# Nanobody mutations against Methanolacinia acylphosphatase

Target, acylphosphatase from Methanolacinia: MAMAQDTDASGITEEQTPRLKTIEAYVTGKVQGVGFRACVRRIASQLSITGEVMNLEDGRVCIRASGDDIIIDKFLSSLQECPRAHIRDIDIYEKEPMDYEDFEIVRVY

Starting nanobody (VHH): QVQLVESGGGLVQVGGSLRLSCVVSGSIFIIMTAGWYRQAPGKRREMVADINKDGTTKYAGSVKGRFTISRDNAKKTSYLQMNNVKPEDTGVYYCRLELLGGYWGQGTQVTVSS

The two are predicted to dock like this:
């Protein structure tokens, strides 16, 4: 069964689904020991982003986030509102889509 | 919400200069790619220039050497310096920001007159 494509110019059927996108983001800055992971989880839950967040040994925070690309952009923009954290940079890598059950704080071994 | 406010458009004489500005709010500007596109009547919107978060730039061949894109992260602003303008530079200029998705400004008219 073939669903259509985008509705831009013609307004016909598009294939639209799920733009389930998964990213892996590396956050640099004052982001460990300041409640940042809990803030990330809270924002992800509010926006229905699934995935995980973890502290890395090099002082960065890694976030894996799955959801619609517009919502992921809002999620990333909202991280600047986390209190006590100061984001200096985020490096973002797109990954094969992955569907997580929820959003968890995890450990890196 | 992301907002992009363009300014600096208007009438400019052939060979003259004009500087466009795009002030951004509601996003983490420092990690986004900023760009400028333009559209002449009856033509497709085309890329003019972009600048990524590390400062690397790209230009359309038709503007290379005449236009310069830059950014000021503290002011969350991107700039397009247009020098030695030509009649074919006439069009509506759009600011663009891109992370995973893309955002567009409303456009500012640039008209090159002889």
């Amino acid at each position: 069964m073939a669903m259509a494509q985008d509705t831009d110019a013609s307004g016909i059927t598009e294939e639209q689904t799920p733009r389930l996108k998964t990213i892996e983001a590396y956050v640099t800055g004052k982001v460990q020991g300041v409640g940042f992971r809990a803030c990330v989880r809270r924002i992800a839950s509010q926006l229905s982003i699934t995935g995980e967040v973890m502290n890395l040994e090099d002082g960065r925070v890694c976030i894996r986030a799955s959801g619609d690309d517009i919502i992921i952009d809002k999620f990333l923009s909202s991280l600047q509102e986390c209190p006590r954290a100061h984001i200096r940079d985020i490096d973002i890598y797109e990954k094969e889509p992955m569907d997580y059950e929820d959003f968890e704080i995890v450990r890196v071994y | 919400q992301v907002q992009l406010v363009e300014s600096g458009g208007g009438l400019v004489q052939v060979g003259g200069s004009l500087r466009l500005s795009c002030v951004v709010s509601g996003s983490i500007f420092i990690i986004m790619t900023a760009g400028w596109y333009r559209q002449a009547p009856g033509k497709r919107r085309e890329m003019v220039a972009d600048i990524n978060k590390d400062g690397t730039t790209k230009y359309a061949g038709s503007v290379k050497g005449r236009f310069t894109i830059s950014r000021d992260n503290a002011k969350k602003t991107s700039y397009l310096q247009m020098n030695n303008v030509k009649p074919e530079d006439t069009g509506v200029y759009y600011c663009r920001l891109e992370l995973l998705g893309g955002y567009w400004g409303q456009g500012t008219q640039v008209t090159v007159s002889s």

The site is a target helix carrying Ile72, Asp73, Ser77 and Gln80, together with neighbouring strands carrying Ile23 and Asp89 through Ile92. The binder's CDR3 gathers around Asp73, its CDR1 spans helix and strand, and its CDR2 reaches the strand's aspartates. Numbering is sequential along each chain and follows no antibody scheme.

All structures and binding effects here, however plausible, are computed and not measured. Each mutant is built on the running best and compared with it. Mutations always refer to the binder.

## S27G+I31L+L100R

This mutant gives a large predicted loss. In the starting design, binder Ser27 grazes target Ser77 and Gln80, Ile31 rests on target Asp89 and Ile90, and Leu100 lies against target Ile23, Ile72 and Asp73. The mutant has no reliable pose. Arginine may be a poor match for the isoleucines, but the mutations cannot be separated.

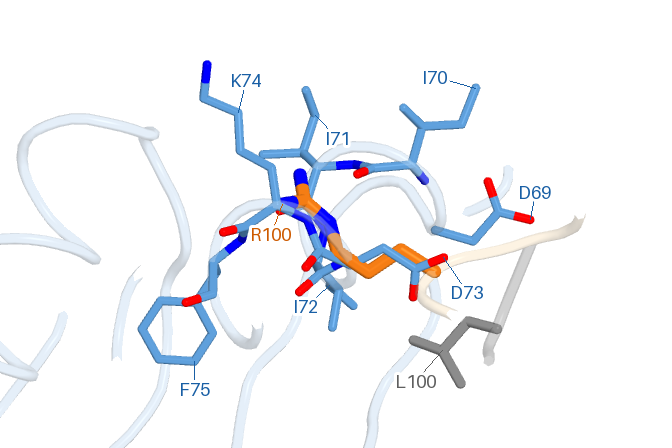
L100R overlaid on the earlier pose near target Asp69, Ile72 and Asp73, with the old side chain gray, the new one orange and target residues blue. Dashes in these pictures mark polar contacts in a single prediction; the text counts only contacts that most of the models share.

## S27E

Alone, S27E causes a large predicted loss. The binder's serine only brushes target Ser77 and Gln80, yet glutamate leaves no dependable pose. An added negative charge may sit badly on this acidic surface.

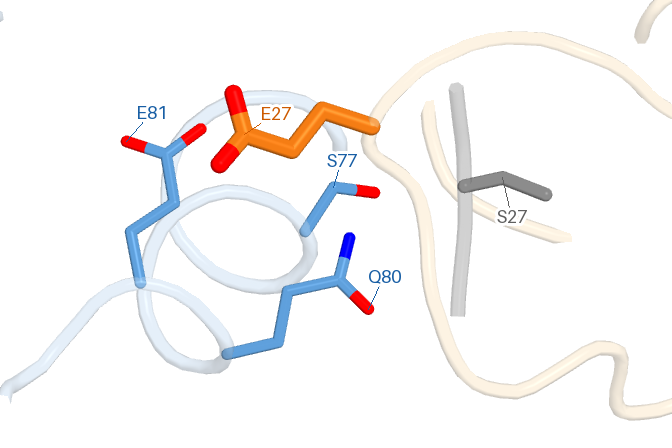
S27E overlaid on the earlier pose beside target Ser77, Gln80 and Glu81.

## S27K

The predicted loss with S27K is also large. Lysine replaces the same lightly touching serine, and no convincing complex emerges. Since either charge fares badly, repulsion from acidic residues cannot be the whole explanation.

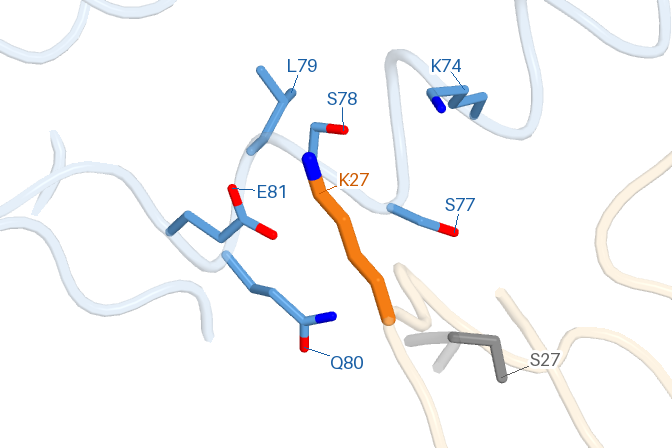
S27K overlaid on the earlier pose near target Lys74, Ser77, Gln80 and Glu81.

## K53L+L100I

Together these bring a large predicted loss. Binder Lys53 forms salt bridges with target Asp89 and Asp91 and a hydrogen bond to the Ile90 backbone, none of which a leucine side chain can supply. L100I keeps its position hydrophobic, so losing the lysine is the likelier reason that the pose becomes uncertain.

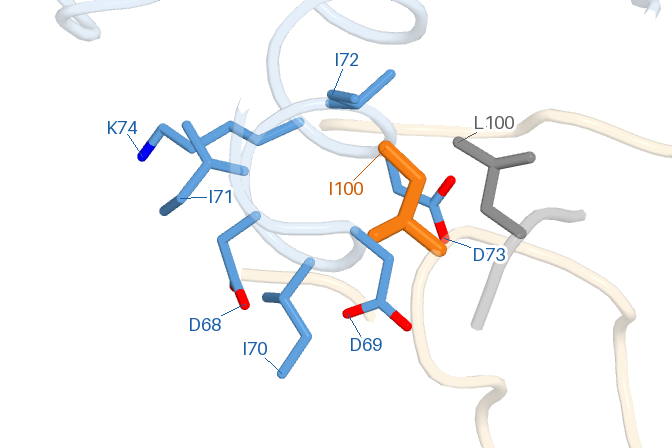
L100I overlaid on the earlier pose near target Asp69, Ile72 and Asp73.

## G101A+G102E

This pair yields a predicted gain and becomes the running best. Binder Ala101 keeps the glycine's backbone hydrogen bond to target Asp73, while position 102 has no lasting contact before or after. Leu100 now also reaches target Asp69, although Ile28 leaves target Gln80 and Ile31 leaves Asp89. Replacing the glycines may stiffen CDR3 in a useful shape, but neither mutation is tested alone.

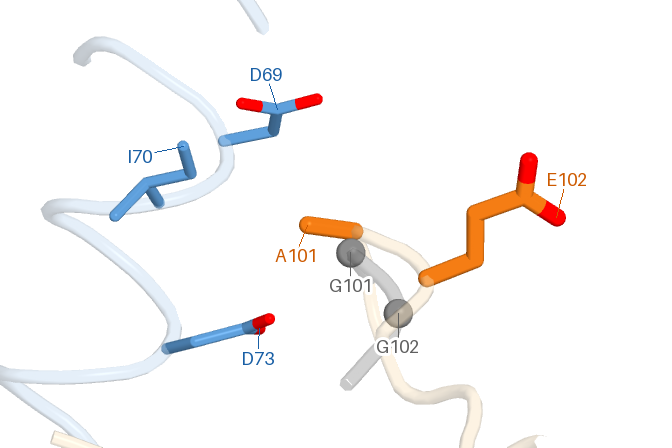
G101A+G102E with target Asp69, Ile70 and Asp73.

## I28D+L99I

A large predicted loss follows from I28D+L99I. In the running best, binder Ile28 lies on target Asp73 and Ser77, and Leu99 on Asp73 and Ile92. The mutant cannot be placed reliably. Aspartate would put like charges together, and isoleucine's branching near the backbone could spoil the fit at 99.

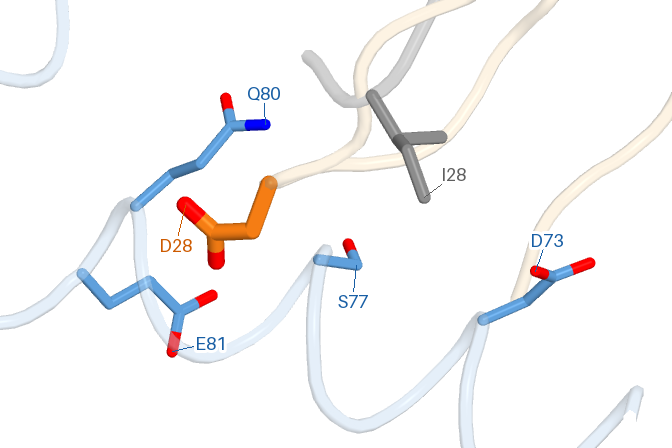
I28D overlaid on the earlier pose near target Asp73, Ser77 and Gln80.

## S27L+Y103S

Here the prediction is a large loss. Binder Ser27 only skims target Gln80, whereas Tyr103 hydrogen-bonds to target Asp73. Serine keeps a hydroxyl at 103 but probably lacks the reach. With no trustworthy pose, the share of each mutation is unclear.

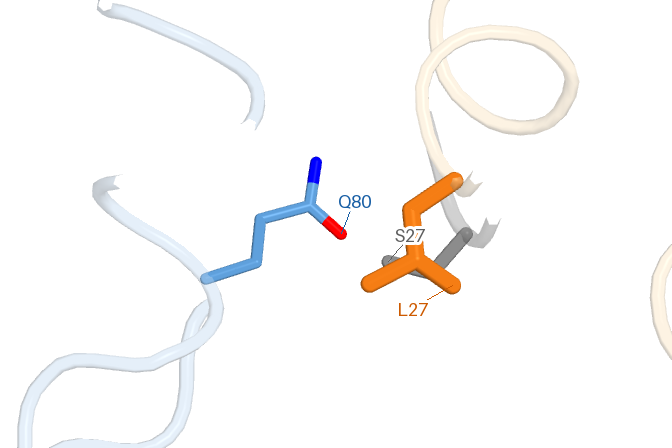
S27L overlaid on the earlier pose beside target Gln80.

## I28Q+L100H

These mutations produce a large predicted loss. Binder Ile28 has been resting on the target helix, and Leu100 on target Ile23, Asp69, Ile72 and Asp73. Both become more polar, and no clear binding mode remains, perhaps because these surfaces need hydrocarbon cover.

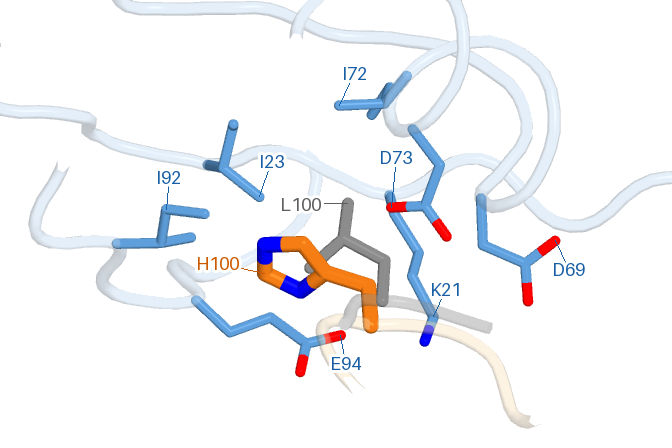
L100H overlaid on the earlier pose among target Ile23, Asp69, Ile72 and Asp73.

## K53G+L99I+A101V

The combination shows a large predicted loss. Glycine removes the binder side chain that pairs with target Asp89 and Asp91. The other mutations put β-branched residues where the binder meets target Asp73 and Ile92. Any of these could account for the lack of a settled pose.

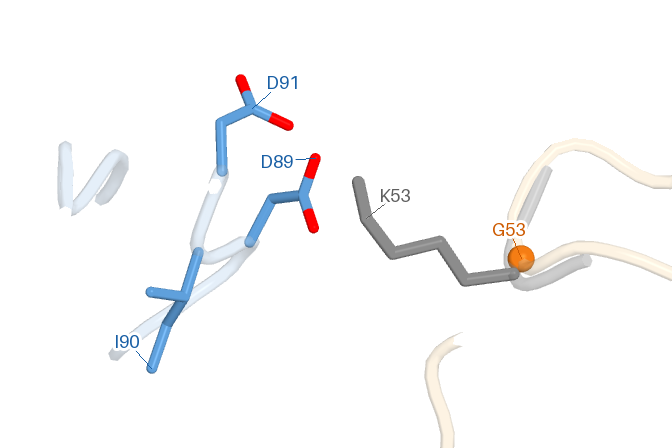
K53G overlaid on the earlier pose opposite target Asp89, Ile90 and Asp91.

## I31D+L99F

For I31D+L99F, the predicted loss is large. Binder Ile31 sits on target Ile90, so aspartate would trade a hydrophobic contact for a charge close to target Asp89 and Asp91. Phenylalanine may also crowd the space that Leu99 fills against target Asp73 and Ile92. No credible pose is available to distinguish these ideas.

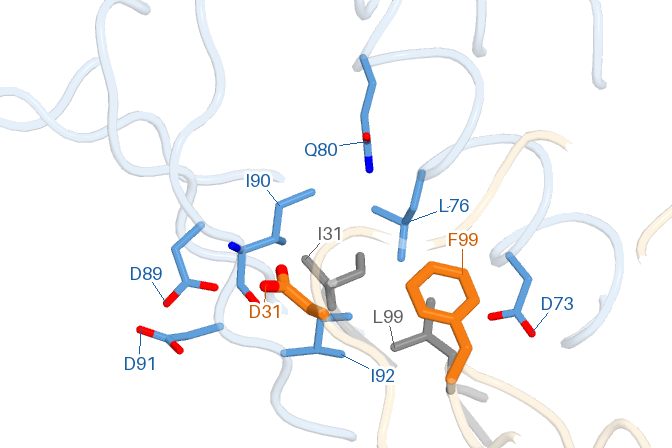
I31D+L99F overlaid on the earlier pose near target Asp73, Asp89, Ile90 and Ile92.

## L100R+Y103K

This mutant incurs a large predicted loss. It gives up binder Leu100's packing on target Ile23 and Ile72 and Tyr103's hydrogen bond to Asp73, and its placement is uncertain. Positive charges might seem suited to the nearby aspartates, but apparently do not replace those specific contacts.

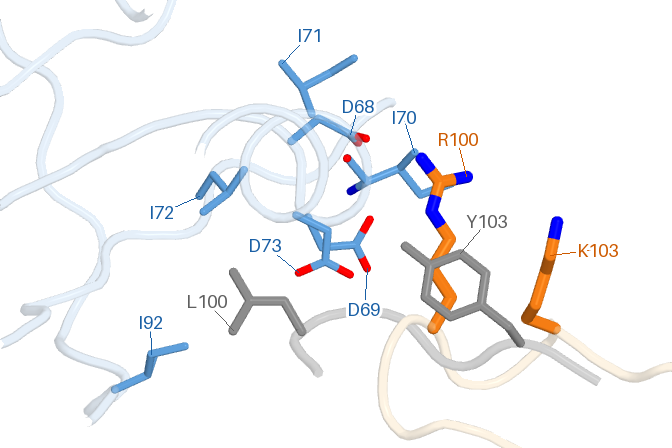
L100R+Y103K overlaid on the earlier pose around target Asp69, Ile72 and Asp73.

## I28L+I30S+L100I

A predicted gain makes this mutant the running best. Binder Leu28 lies on target Leu76 and Ser77, where isoleucine met Asp73 and Ser77, and Ser30 drops a faint contact with Gln80. Ile100 keeps the leucine's contacts and adds target Lys21. Elsewhere, binder Ser27 gains a hydrogen bond to target Ser77, and Ala101 settles against Asp69 and Ile70.

Closer packing of CDR3 may help, though no single mutation can be credited. Isoleucine is evidently acceptable at 100 here, which points further toward K53L in the earlier K53L+L100I loss.

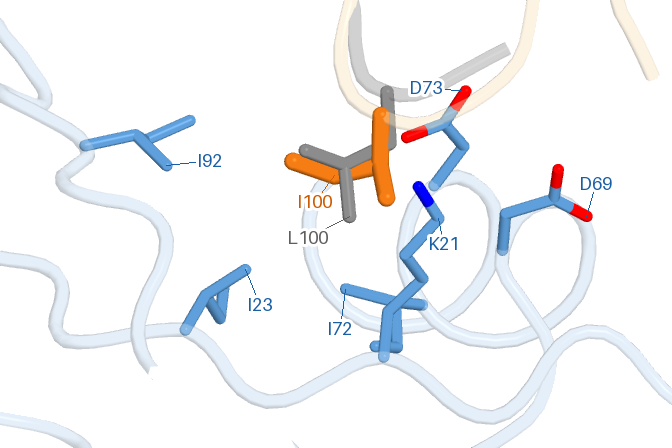
L100I among target Lys21, Ile23, Asp69, Ile72 and Asp73.

## S27K+L28F

The outcome of S27K+L28F is a predicted loss, so neither mutation is kept. Binder Lys27 gives up the serine's hydrogen bond to target Ser77 and only brushes Ser77 and Glu81. Phe28 retains Leu76 and Ser77 on the target and extends to Gln80 and Ile90. The wider contact does not rescue the pair, and lysine's earlier showing makes it the more likely cause.

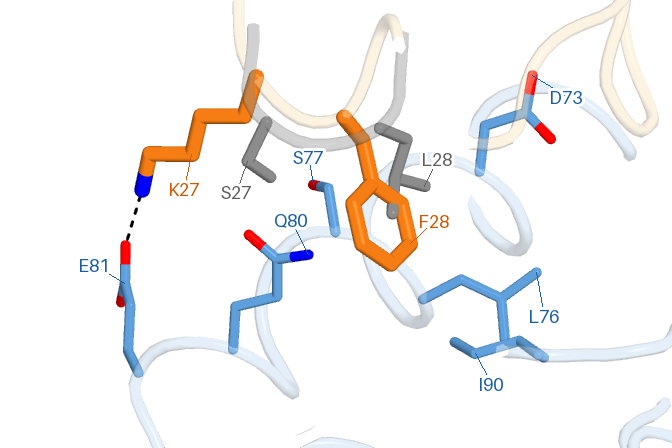
S27K+L28F with target Leu76, Ser77, Gln80, Glu81 and Ile90.

## S27L

On its own, S27L delivers a predicted gain and is carried forward. Binder Leu27 loses the serine's hydrogen bond and just grazes target Asp73 and Ser77, while the Leu28 backbone takes up a hydrogen bond to Ser77. Leu28 also leaves target Leu76, and Ile100 leaves Ile72.

These contacts do not clearly explain the gain, which may come from how CDR1 sits. The result casts suspicion on Y103S in S27L+Y103S, although the background differs.

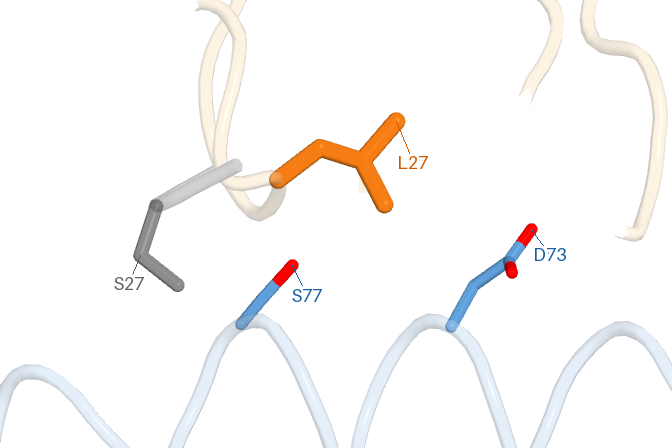
S27L beside target Asp73 and Ser77, with the previous binder overlaid on the new pose.

## I100G

Removing this side chain leads to a large predicted loss. Binder Gly100 still makes the backbone hydrogen bond to target Asp73, but the packing against Lys21, Ile23, Asp69 and Asp73 disappears. The pose shifts, and binder Ala101 loses target Asp69. This isolated mutation suggests that the hydrogen bond needs a space-filling side chain alongside it.

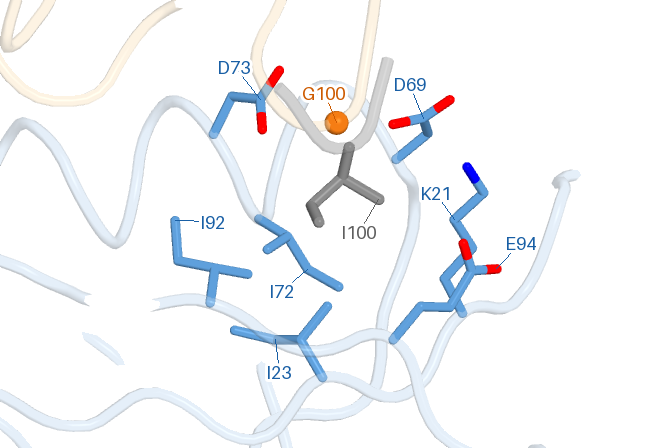
I100G near target Lys21, Ile23, Asp69 and Asp73.

## L28I+S30F

With L28I+S30F comes a predicted gain, and both enter the running best. Binder Ile28 matches the leucine's backbone hydrogen bond to target Ser77 and its packing on Ser77 and Gln80. Phe30 lies against target Ile87 and Arg88, where serine had no stable contact. The ring plausibly helps by covering more of the strand, but the pose also shifts and S30F is not tested separately.

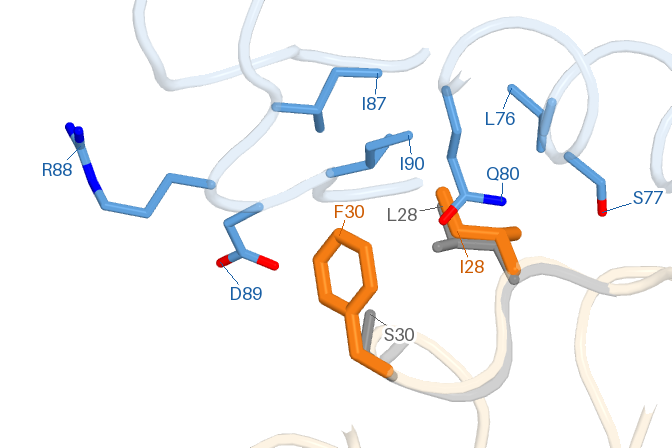
L28I+S30F with target Ser77, Gln80, Ile87 and Arg88.

## F30L+L99H

This pairing results in a large predicted loss, with no well-defined pose. It removes the binder's ring from target Ile87 and Arg88 and puts polar histidine where Leu99 meets target Asp73 and Ile92. Every replacement of Leu99 accompanies a large loss, which suggests a shape-specific fit, though each comes with other mutations.

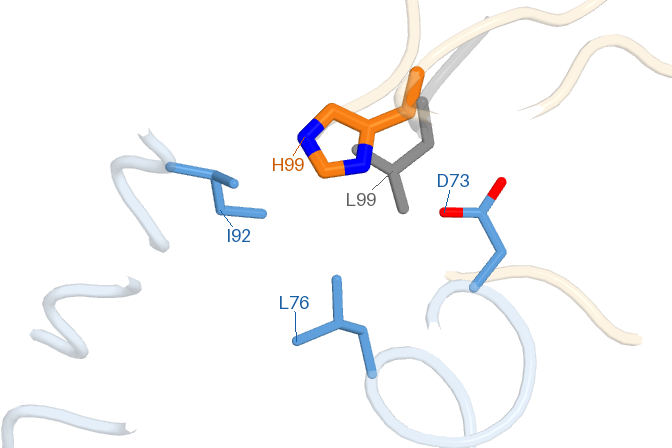
L99H near target Asp73, Leu76 and Ile92.

## The final design

The overall best is the L28I+S30F mutant: QVQLVESGGGLVQVGGSLRLSCVVSGLIFFIMTAGWYRQAPGKRREMVADINKDGTTKYAGSVKGRFTISRDNAKKTSYLQMNNVKPEDTGVYYCRLELIAEYWGQGTQVTVSS

Relative to the start, it carries S27L+I30F+L100I+G101A+G102E, with position 28 back to isoleucine. Its predicted gain is large, and its interface is modelled with confidence.

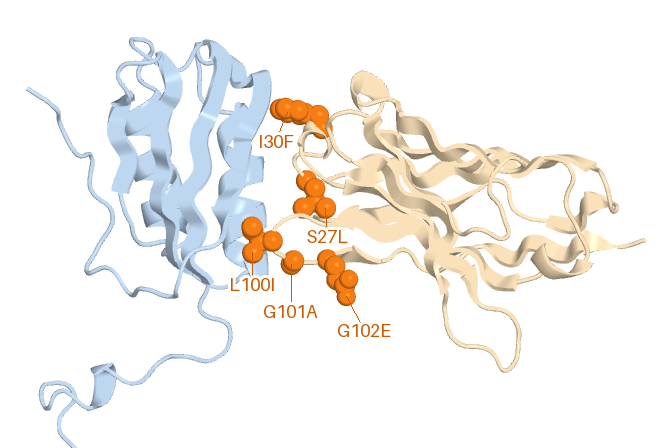
The whole final complex, with the target pale blue, the binder pale orange and side chains that differ from the start as orange spheres.

## What this target wants

The predictions favor a CDR3 built around target Asp73, which takes hydrogen bonds from the binder's backbone at 100 and 101 and from Tyr103. Binder position 100 needs an aliphatic side chain, isoleucine or leucine, against target Ile23 and Asp69. Leu99 covers target Ile92, and the small Ala101 fits against Asp69 and Ile70.

In CDR1, they favor leucine at 27, isoleucine or leucine at 28 on the target helix, phenylalanine at 30 against target Ile87 and Arg88, and Ile31 on target Ile90. In CDR2, Lys53 supplies the positive charge for target Asp89 and Asp91.

The clearest things to avoid are a charge at binder position 27 and glycine at 100. Mutants that replace Lys53, Leu99 or Tyr103, or put polar residues at 28, 31 or 100, also show predicted losses, though only in combinations. Although the site is acidic, the predictions favor hydrophobic packing around well-placed polar contacts over added positive charge.